Researcher: How does a small protein grip a surface where greasy methionines, leucines and alanines lie among charged side chains? That is the problem at this largely helical site on bacterial glucosyl-3-phosphoglycerate synthase.

The target sequence is: MSSVEGPLEGVLQRQVVAVVPAKDEEARVGATIAGLRQLPAVGAIVVVDDGSVDQTAHVAEWAGGVEVVRHERNRGKAAALTTGAARAHELMPGAPLLFVDADLEGSAAGLGPIITPVITGQADMTIAVLPPQQGAAGLGLVVRTAAAGIARLTGWEPSQPLSGQRCITREALIDATPLARGWGVEVGLTVDVVRAGGRVLEVPCEVRHRATGRDMASQMHRARQLADVSLALAERSGVPDKVRDGGLEGSRIVREQGSRLAQTAREKGVPAARRAAEQVSDQVQRHGRPLLDRARAEWRRRQPPQG

The starting minibinder, with 67 residues and two helices, is: NEELIKLTKKRRDDLREAKKMVTEMLEKFLKHPEEYKDFIKEAKKVIAYLDYAIEQQSILIYELKKQ

The predicted pose of the binder on its target:
Amino acid sequence: MSSVEGPLEGVLQRQVVAVVPAKDEEARVGATIAGLRQLPAVGAIVVVDDGSVDQTAHVAEWAGGVEVVRHERNRGKAAALTTGAARAHELMPGAPLLFVDADLEGSAAGLGPIITPVITGQADMTIAVLPPQQGAAGLGLVVRTAAAGIARLTGWEPSQPLSGQRCITREALIDATPLARGWGVEVGLTVDVVRAGGRVLEVPCEVRHRATGRDMASQMHRARQLADVSLALAERSGVPDKVRDGGLEGSRIVREQGSRLAQTAREKGVPAARRAAEQVSDQVQRHGRPLLDRARAEWRRRQPPQG
Amino acid sequence: NEELIKLTKKRRDDLREAKKMVTEMLEKFLKHPEEYKDFIKEAKKVIAYLDYAIEQQSILIYELKKQ
């Protein structure tokens, strides 16, 4: 690894901010932070304590070297991610974000594979997915509902649409704002990023979540998940075809240019690819910006009033 | 719109089935209300949320049929 020091080491280290929404995770958030510190690409960690009644914030503060932002009350995952993104912008302007659930513990150290495609320009958002054996066993009604809905709205069917571990550029996150509520956050991110022309990649990772052992609570939890997913899909089903078509065309252009940039980096080196990427970025903004602006304005008009 | 309407109706049916399940749980909890006090509170919240989600699917179906 020391042979890769120099210019490329600086490009690949301390490039993202991890944003960790947390509620009542005093037992697990410390180990999650420790896992994230093992990732060289993580330059800062923001823990958003979303109104915990236990010692979550204190555990995160005791871990040291992290930013802790507290909500006075539980405002939900979308609000916590929004708060964390704003703080991340203050710490490392323009840096991509790594969204991490607070309960990953040591498995957070396995998230490197979802960071690399974002910081190298291969993707605008990545989704951590379980290995095929684990993913196949975990498919259920909520997952199938989310995947079918995303496929209908975007033309792309994710295999694990509800995975919460994601790396995302700031531009793609802006395109996906406001975030859907609850368990709909992941569905909304996927739909909005793909529609805006962003590249989304699913990347195998060794990620582990805590298994629940309470059957009645688990059934009510799954019912709430289904509602969250269904609401996120319904809100996005009113988006005009013009917005969807413009975003899908932008995504195609970026995929084609991304492939060319990867080839340039292999043949001529990373500095040449960066110069080419700057020219491509200007071209993409010129061709897609007006359609996106009109689509965002039309989408906002069609949103129900906030309650 | 025809395929989106079909998918939306399926989501609404699945939400109705989830509501039926939680309602049946609530009926069981109400037989021992002091023992299940917290579960009763949560089940009522989940049912109300499912009703809201079902309504939003119905509104979407109506809007899509107008197109």

Modeller: All structures and outcomes here are computed rather than measured, so every statement about binding is a prediction.

Researcher: What happens when the binder takes Met25Phe, Glu42Trp and Tyr49Arg?

Modeller: Predicted affinity falls sharply. Tyr49 originally hydrogen-bonds to target Asp228 and rests against Arg181 and Arg224, which might repel an incoming arginine. The variant cannot be placed reliably, however, so no new contacts identify the cause.

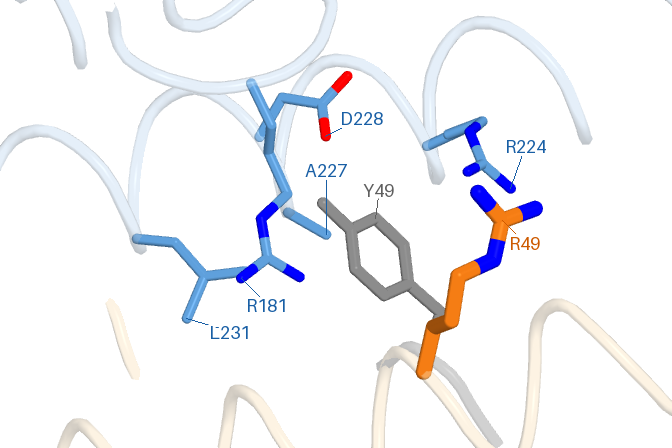
Tyr49Arg overlaid on the starting pose near target Arg181, Arg224 and Asp228, with the old side chain gray, the new one orange and target residues blue. In every panel, a dashed line is a polar contact in that particular model; a bond that most other predictions lack is treated as absent in the text.

Researcher: Again from the start, what about Leu7Phe, Phe39Met and Gln56Arg?

Modeller: The modelled interface improves, making this the incumbent, the design that subsequent mutations build on. Phe39 only grazes target Met220, whereas flexible Met39 lies against Met216, Ala217 and Met220. That fit may help, though it is not isolated. Positions 7 and 56 keep their respective target partners, Arg152 and Leu231.

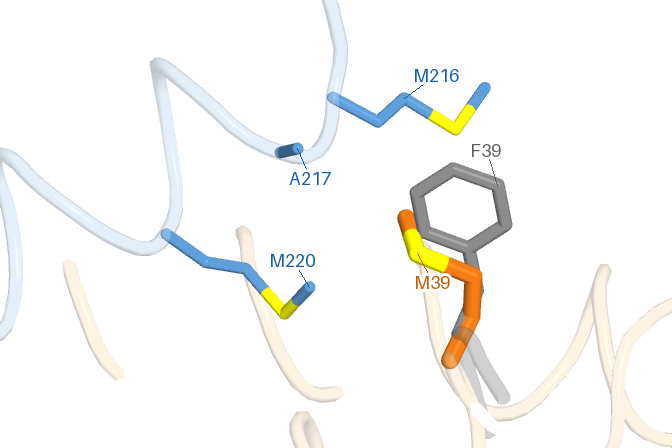
Phe39Met beside target Met216, Ala217 and Met220.

Researcher: And Arg11Asp, Leu15Ala and Leu60Lys?

Modeller: That is a far poorer predicted binder. Asp11 forms a salt bridge with target Arg152, and Lys60 hydrogen-bonds to the backbone of target Ser237. But shortening Leu15 largely removes its packing against target Leu226, Ala227 and Ser230, and binder Tyr49 loses its hydrogen bond. The new polar contacts apparently cannot compensate.

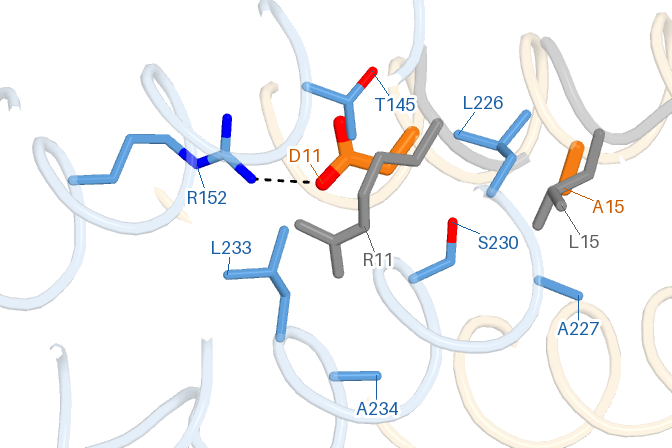
Arg11Asp and Leu15Ala with target Thr145, Arg152, Leu226, Ala227 and Ser230.

Researcher: How do Asp14Leu, Tyr49Met and Leu60Phe fare?

Modeller: They are expected to reduce affinity. Leu14 still meets target Leu141, and Phe60 still meets target Ala234. Met49 retains only target Arg224, giving up the hydrogen bond to Asp228, a plausible cost.

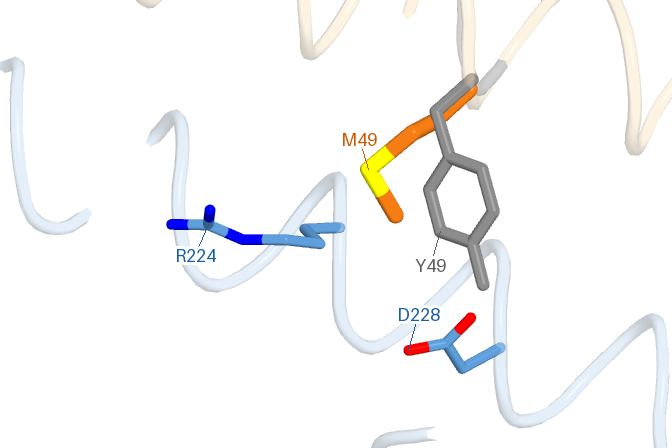
Tyr49Met near target Arg224 and Asp228, with the old binder overlaid on the new pose.

Researcher: What of Val22Phe, Gln57Leu and Glu63Tyr?

Modeller: The modelled interface deteriorates badly, and no dependable pose emerges. Phenylalanine may crowd the spot where Val22 meets target Met220, and leucine cannot reproduce Gln57's hydrogen bond to the backbone of target Ser230. Either explanation is conjecture.

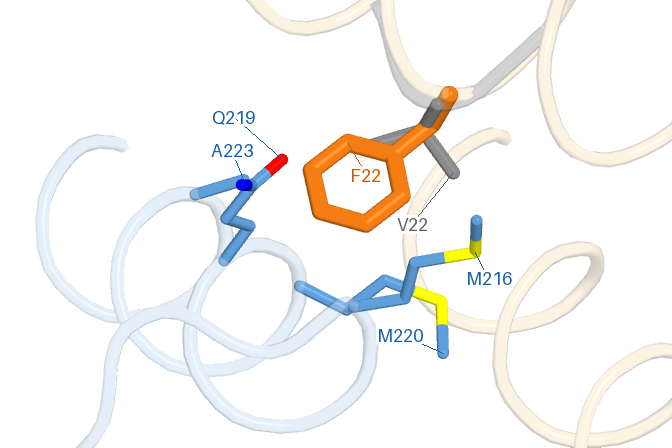
Val22Phe overlaid on the incumbent's pose near target Met216, Gln219, Met220 and Ala223.

Researcher: Suppose the mutations are Leu4Val, Met25Phe and Val46Ser.

Modeller: Predicted affinity falls. Phe25 adds contact with target Met220, but Val4 scarcely reaches target Ser237, and binder Met39 and Glu42 each lose packing. Small, polar Ser46 may also be a poor neighbour for that methionine.

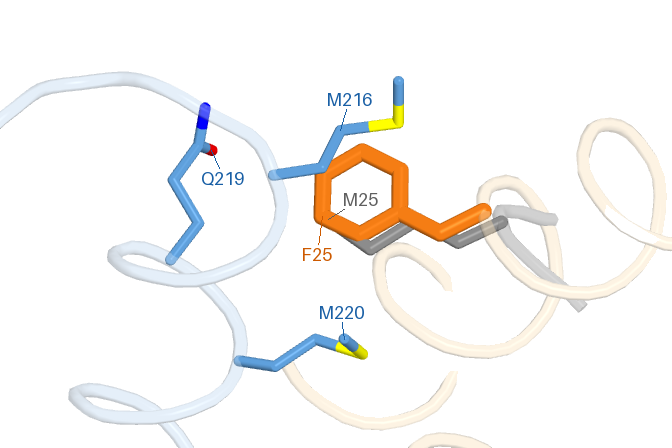
Met25Phe with target Met216, Gln219 and Met220.

Researcher: What do Phe29Val, Ala43Gly and Glu63Leu do?

Modeller: They give a poorer predicted binder. Val29 keeps target Met216 and Leu63 finds target Arg296, but the binder moves and its Met39 leaves target Ala217 and Met220. Glycine may also loosen the second helix.

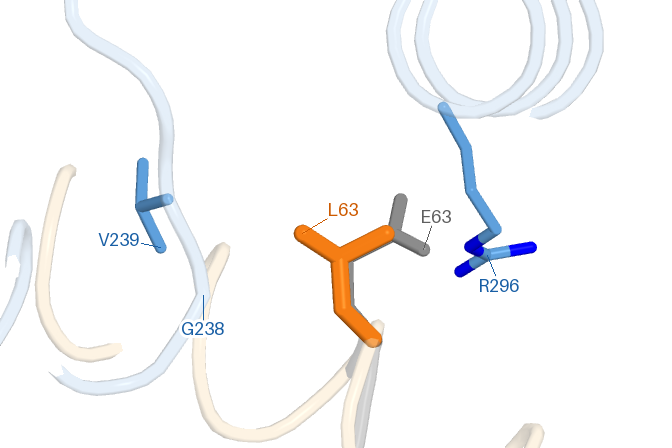
Glu63Leu near target Val239 and Arg296, with the old binder overlaid on the new pose.

Researcher: And Phe29Leu, Leu50Glu and Leu60His?

Modeller: The modelled interface deteriorates. Leu29 retains target Met216, while His60 gains a hydrogen bond to the backbone of target Ala234 but loses Ser237. Glu50 puts a charge against target Ala223, whose methyl group probably offers little in return for displaced water.

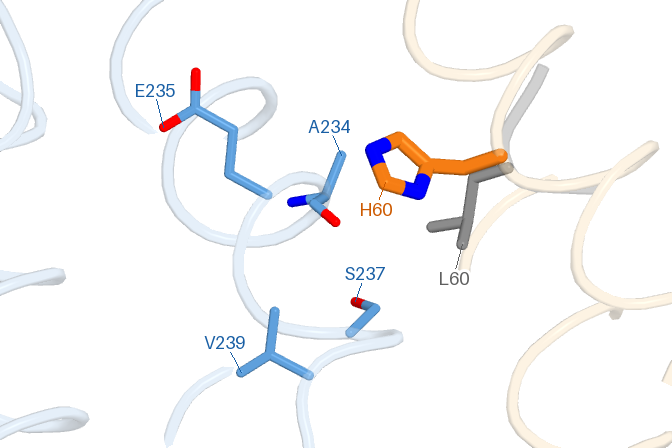
Leu60His beside target Ala234, Glu235, Ser237 and Val239.

Researcher: How about Leu4Ala, Arg11Leu and Met25Phe?

Modeller: Predicted affinity rises, and this variant becomes the incumbent. On the first helix, Leu11 keeps target Thr145 and Ser230 and trades Leu233 for Leu226, plausibly suiting that uncharged patch better than arginine. Ala4 makes little contact. Binder Phe25 and Phe29 both gain target Met220, while Tyr52 gains hydrogen bonds to target Asp241 and the Lys242 backbone. Phe25 also appears in poorer variants, so it guarantees nothing.

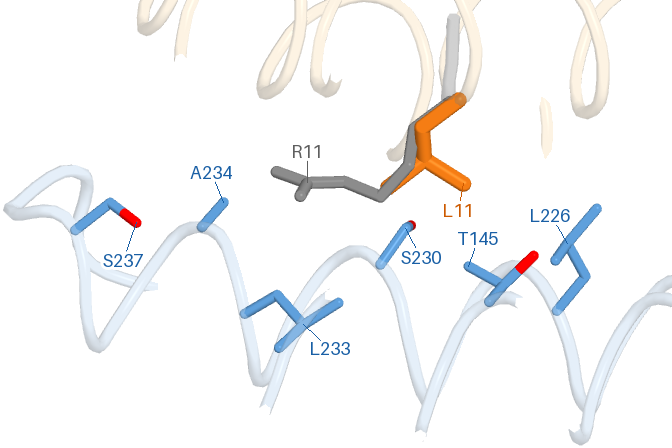
Arg11Leu among target Thr145, Leu226, Ser230 and Leu233.

Researcher: What follows from Ala4Ser, Val22Glu and Tyr52Trp?

Modeller: Together they are expected to reduce affinity greatly. Ser4 hydrogen-bonds to target Arg152 and Glu22 pairs with target Arg224, but the binder settles differently. Trp52 loses tyrosine's hydrogen bonds to the target loop, and binder Phe7 loses packing, which may outweigh those gains.

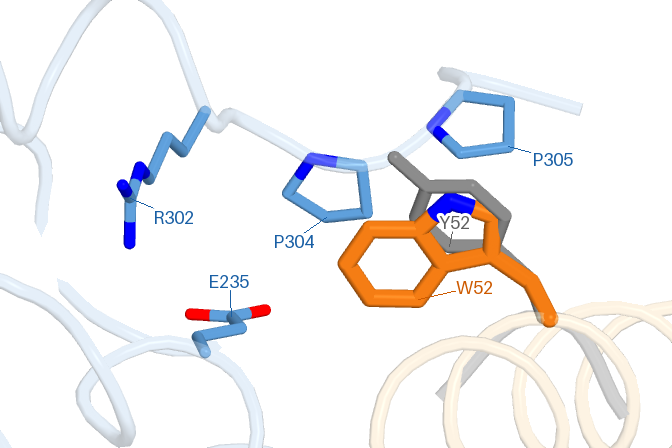
Tyr52Trp with target Glu235, Arg302 and Pro304, the old binder overlaid on the new pose.

Researcher: And Ala4Tyr, Met39Lys and Tyr52Asn?

Modeller: Predicted affinity is essentially unchanged, so the incumbent stays. Lys39 has no lasting contact and Asn52 loses the loop hydrogen bonds. Tyr4, however, lies against target Arg152 and Leu153, and binder Arg56 and Glu63 make new loop contacts, perhaps balancing the losses.

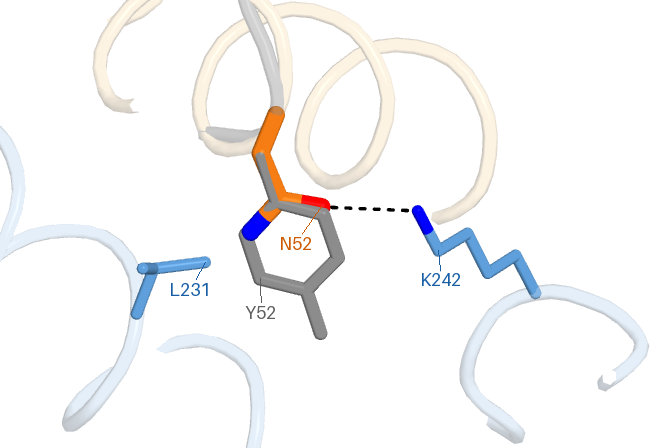
Tyr52Asn near target Leu231 and Lys242, with the old binder overlaid on the new pose.

Researcher: What about Glu34Lys, Val46Leu and Tyr49His?

Modeller: This is a better predicted binder and the new incumbent. Where Val46 only brushes the surface, the longer Leu46 nestles against target Met220, Ala223 and Arg224. His49 sheds tyrosine's broad packing but preserves the hydrogen bond to target Asp228. Position 34, in the binder's loop, stays out of steady contact, so the second-helix pair seems the likelier cause.

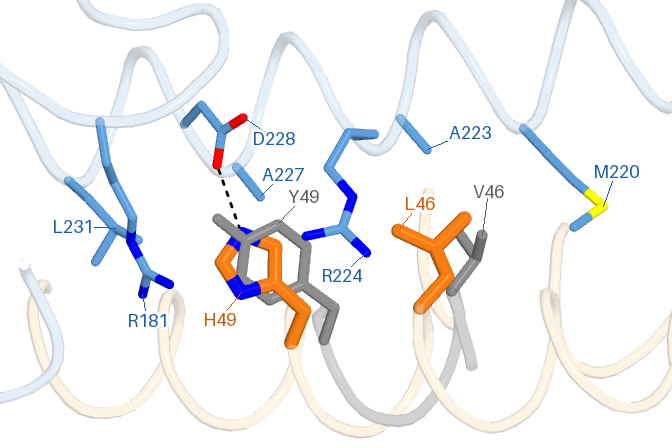
Tyr49His and Val46Leu with target Met220, Ala223, Arg224 and Asp228.

Researcher: How do Ala4Leu, Glu17Gly and Gln57Met compare?

Modeller: Predicted affinity falls. Met57 touches target Ser230 and Ala234 but lacks glutamine's hydrogen bonds to that serine, and binder Tyr52 loses its loop bonds too. Leu4 adds little contact, and Gly17, with no steady partner, might weaken the first helix.

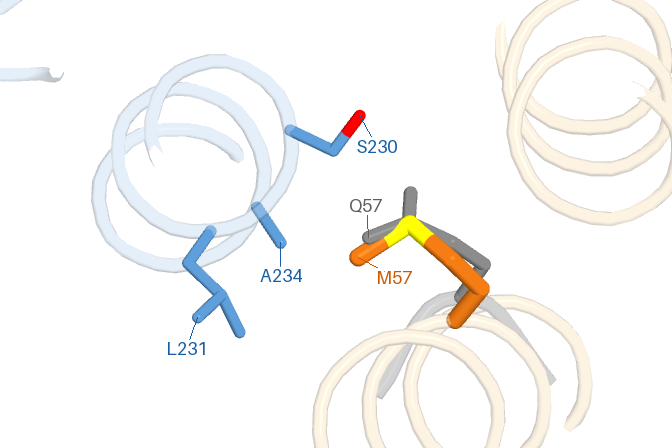
Gln57Met beside target Ser230, Leu231 and Ala234.

Researcher: And Ala4Leu, Met21Gln and His49Arg?

Modeller: The modelled interface deteriorates. In an altered pose, Leu4 reaches target Arg152, while Gln21 largely withdraws from target Gln219. Arg49 forms a salt bridge with target Asp228 but sits close to Arg181 and Arg224, so repulsion may offset the attraction.

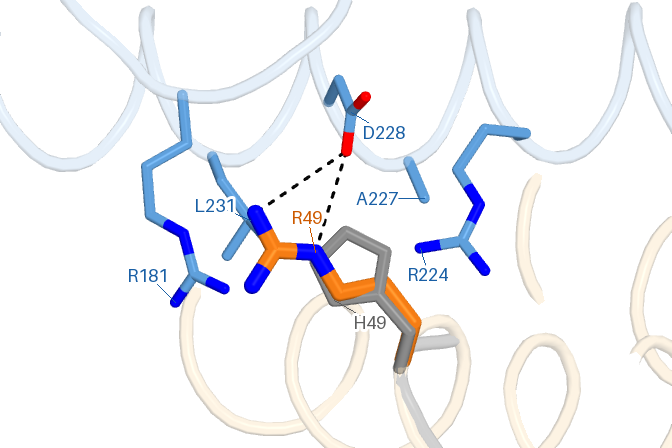
His49Arg among target Arg181, Arg224 and Asp228, with the old binder overlaid on the new pose.

Researcher: What happens with Phe25Leu, Arg56Gln and Gln57Met?

Modeller: The result is a poorer predicted binder. Leu25 loses target Gln219, and Gln56 escapes the like charge of target Lys242 but loses Val239. The hydrogen bonds from binder positions 57 and 52 vanish again, which casts suspicion on Gln57Met without isolating it.

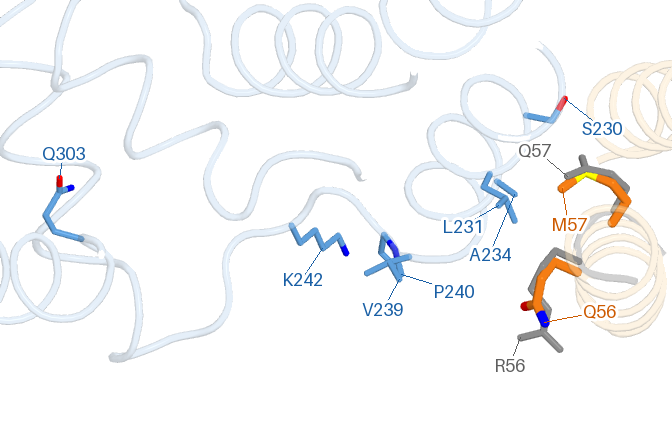
Arg56Gln and Gln57Met with target Ser230, Leu231, Val239 and Lys242.

Researcher: Which design is best overall?

Modeller: The incumbent, a far better predicted binder than the start, with a confidently modelled interface. It carries Leu4Ala, Leu7Phe, Arg11Leu, Met25Phe, Glu34Lys, Phe39Met, Val46Leu, Tyr49His and Gln56Arg.

Its sequence is: NEEAIKFTKKLRDDLREAKKMVTEFLEKFLKHPKEYKDMIKEAKKLIAHLDYAIERQSILIYELKKQ

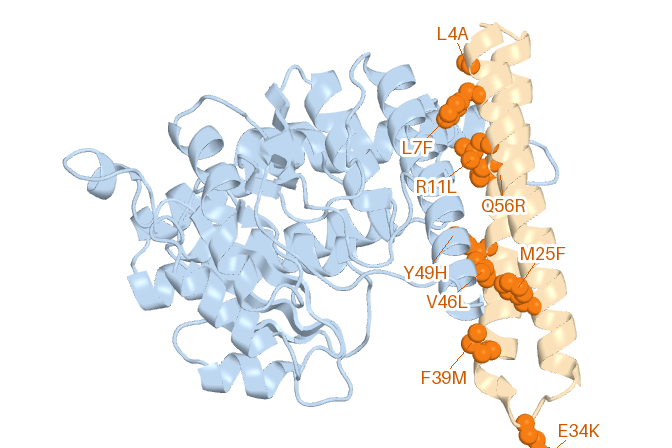
The whole final complex, with the target pale blue, the binder pale orange and side chains that differ from the start as orange spheres.

Researcher: So what does this target want from a binder?

Modeller: Because the mutations come in groups, individual preferences are inferred. The predictions favor nonpolar packing along both binder helices. Phe7, Leu11 and Leu15 cover the target around Thr145, Arg152 and Leu226. Phe25, Phe29, Met39 and Leu46 surround the patch at target Met216 and Met220, while Ala53 and Leu60 meet target Leu231 and Ala234.

They also favor a few well-placed hydrogen bonds: His49 to target Asp228, Gln57 to target Ser230, and Tyr52 to the target loop at Asp241 and Lys242, though other contacts may substitute for Tyr52's. They lean against arginine at binder position 49, nonpolar replacements at 57, a shortened side chain at 15, bulk or charge at 22, glutamate at 50 and glycine within the helices. A new salt bridge does not appear to repay the loss of established packing.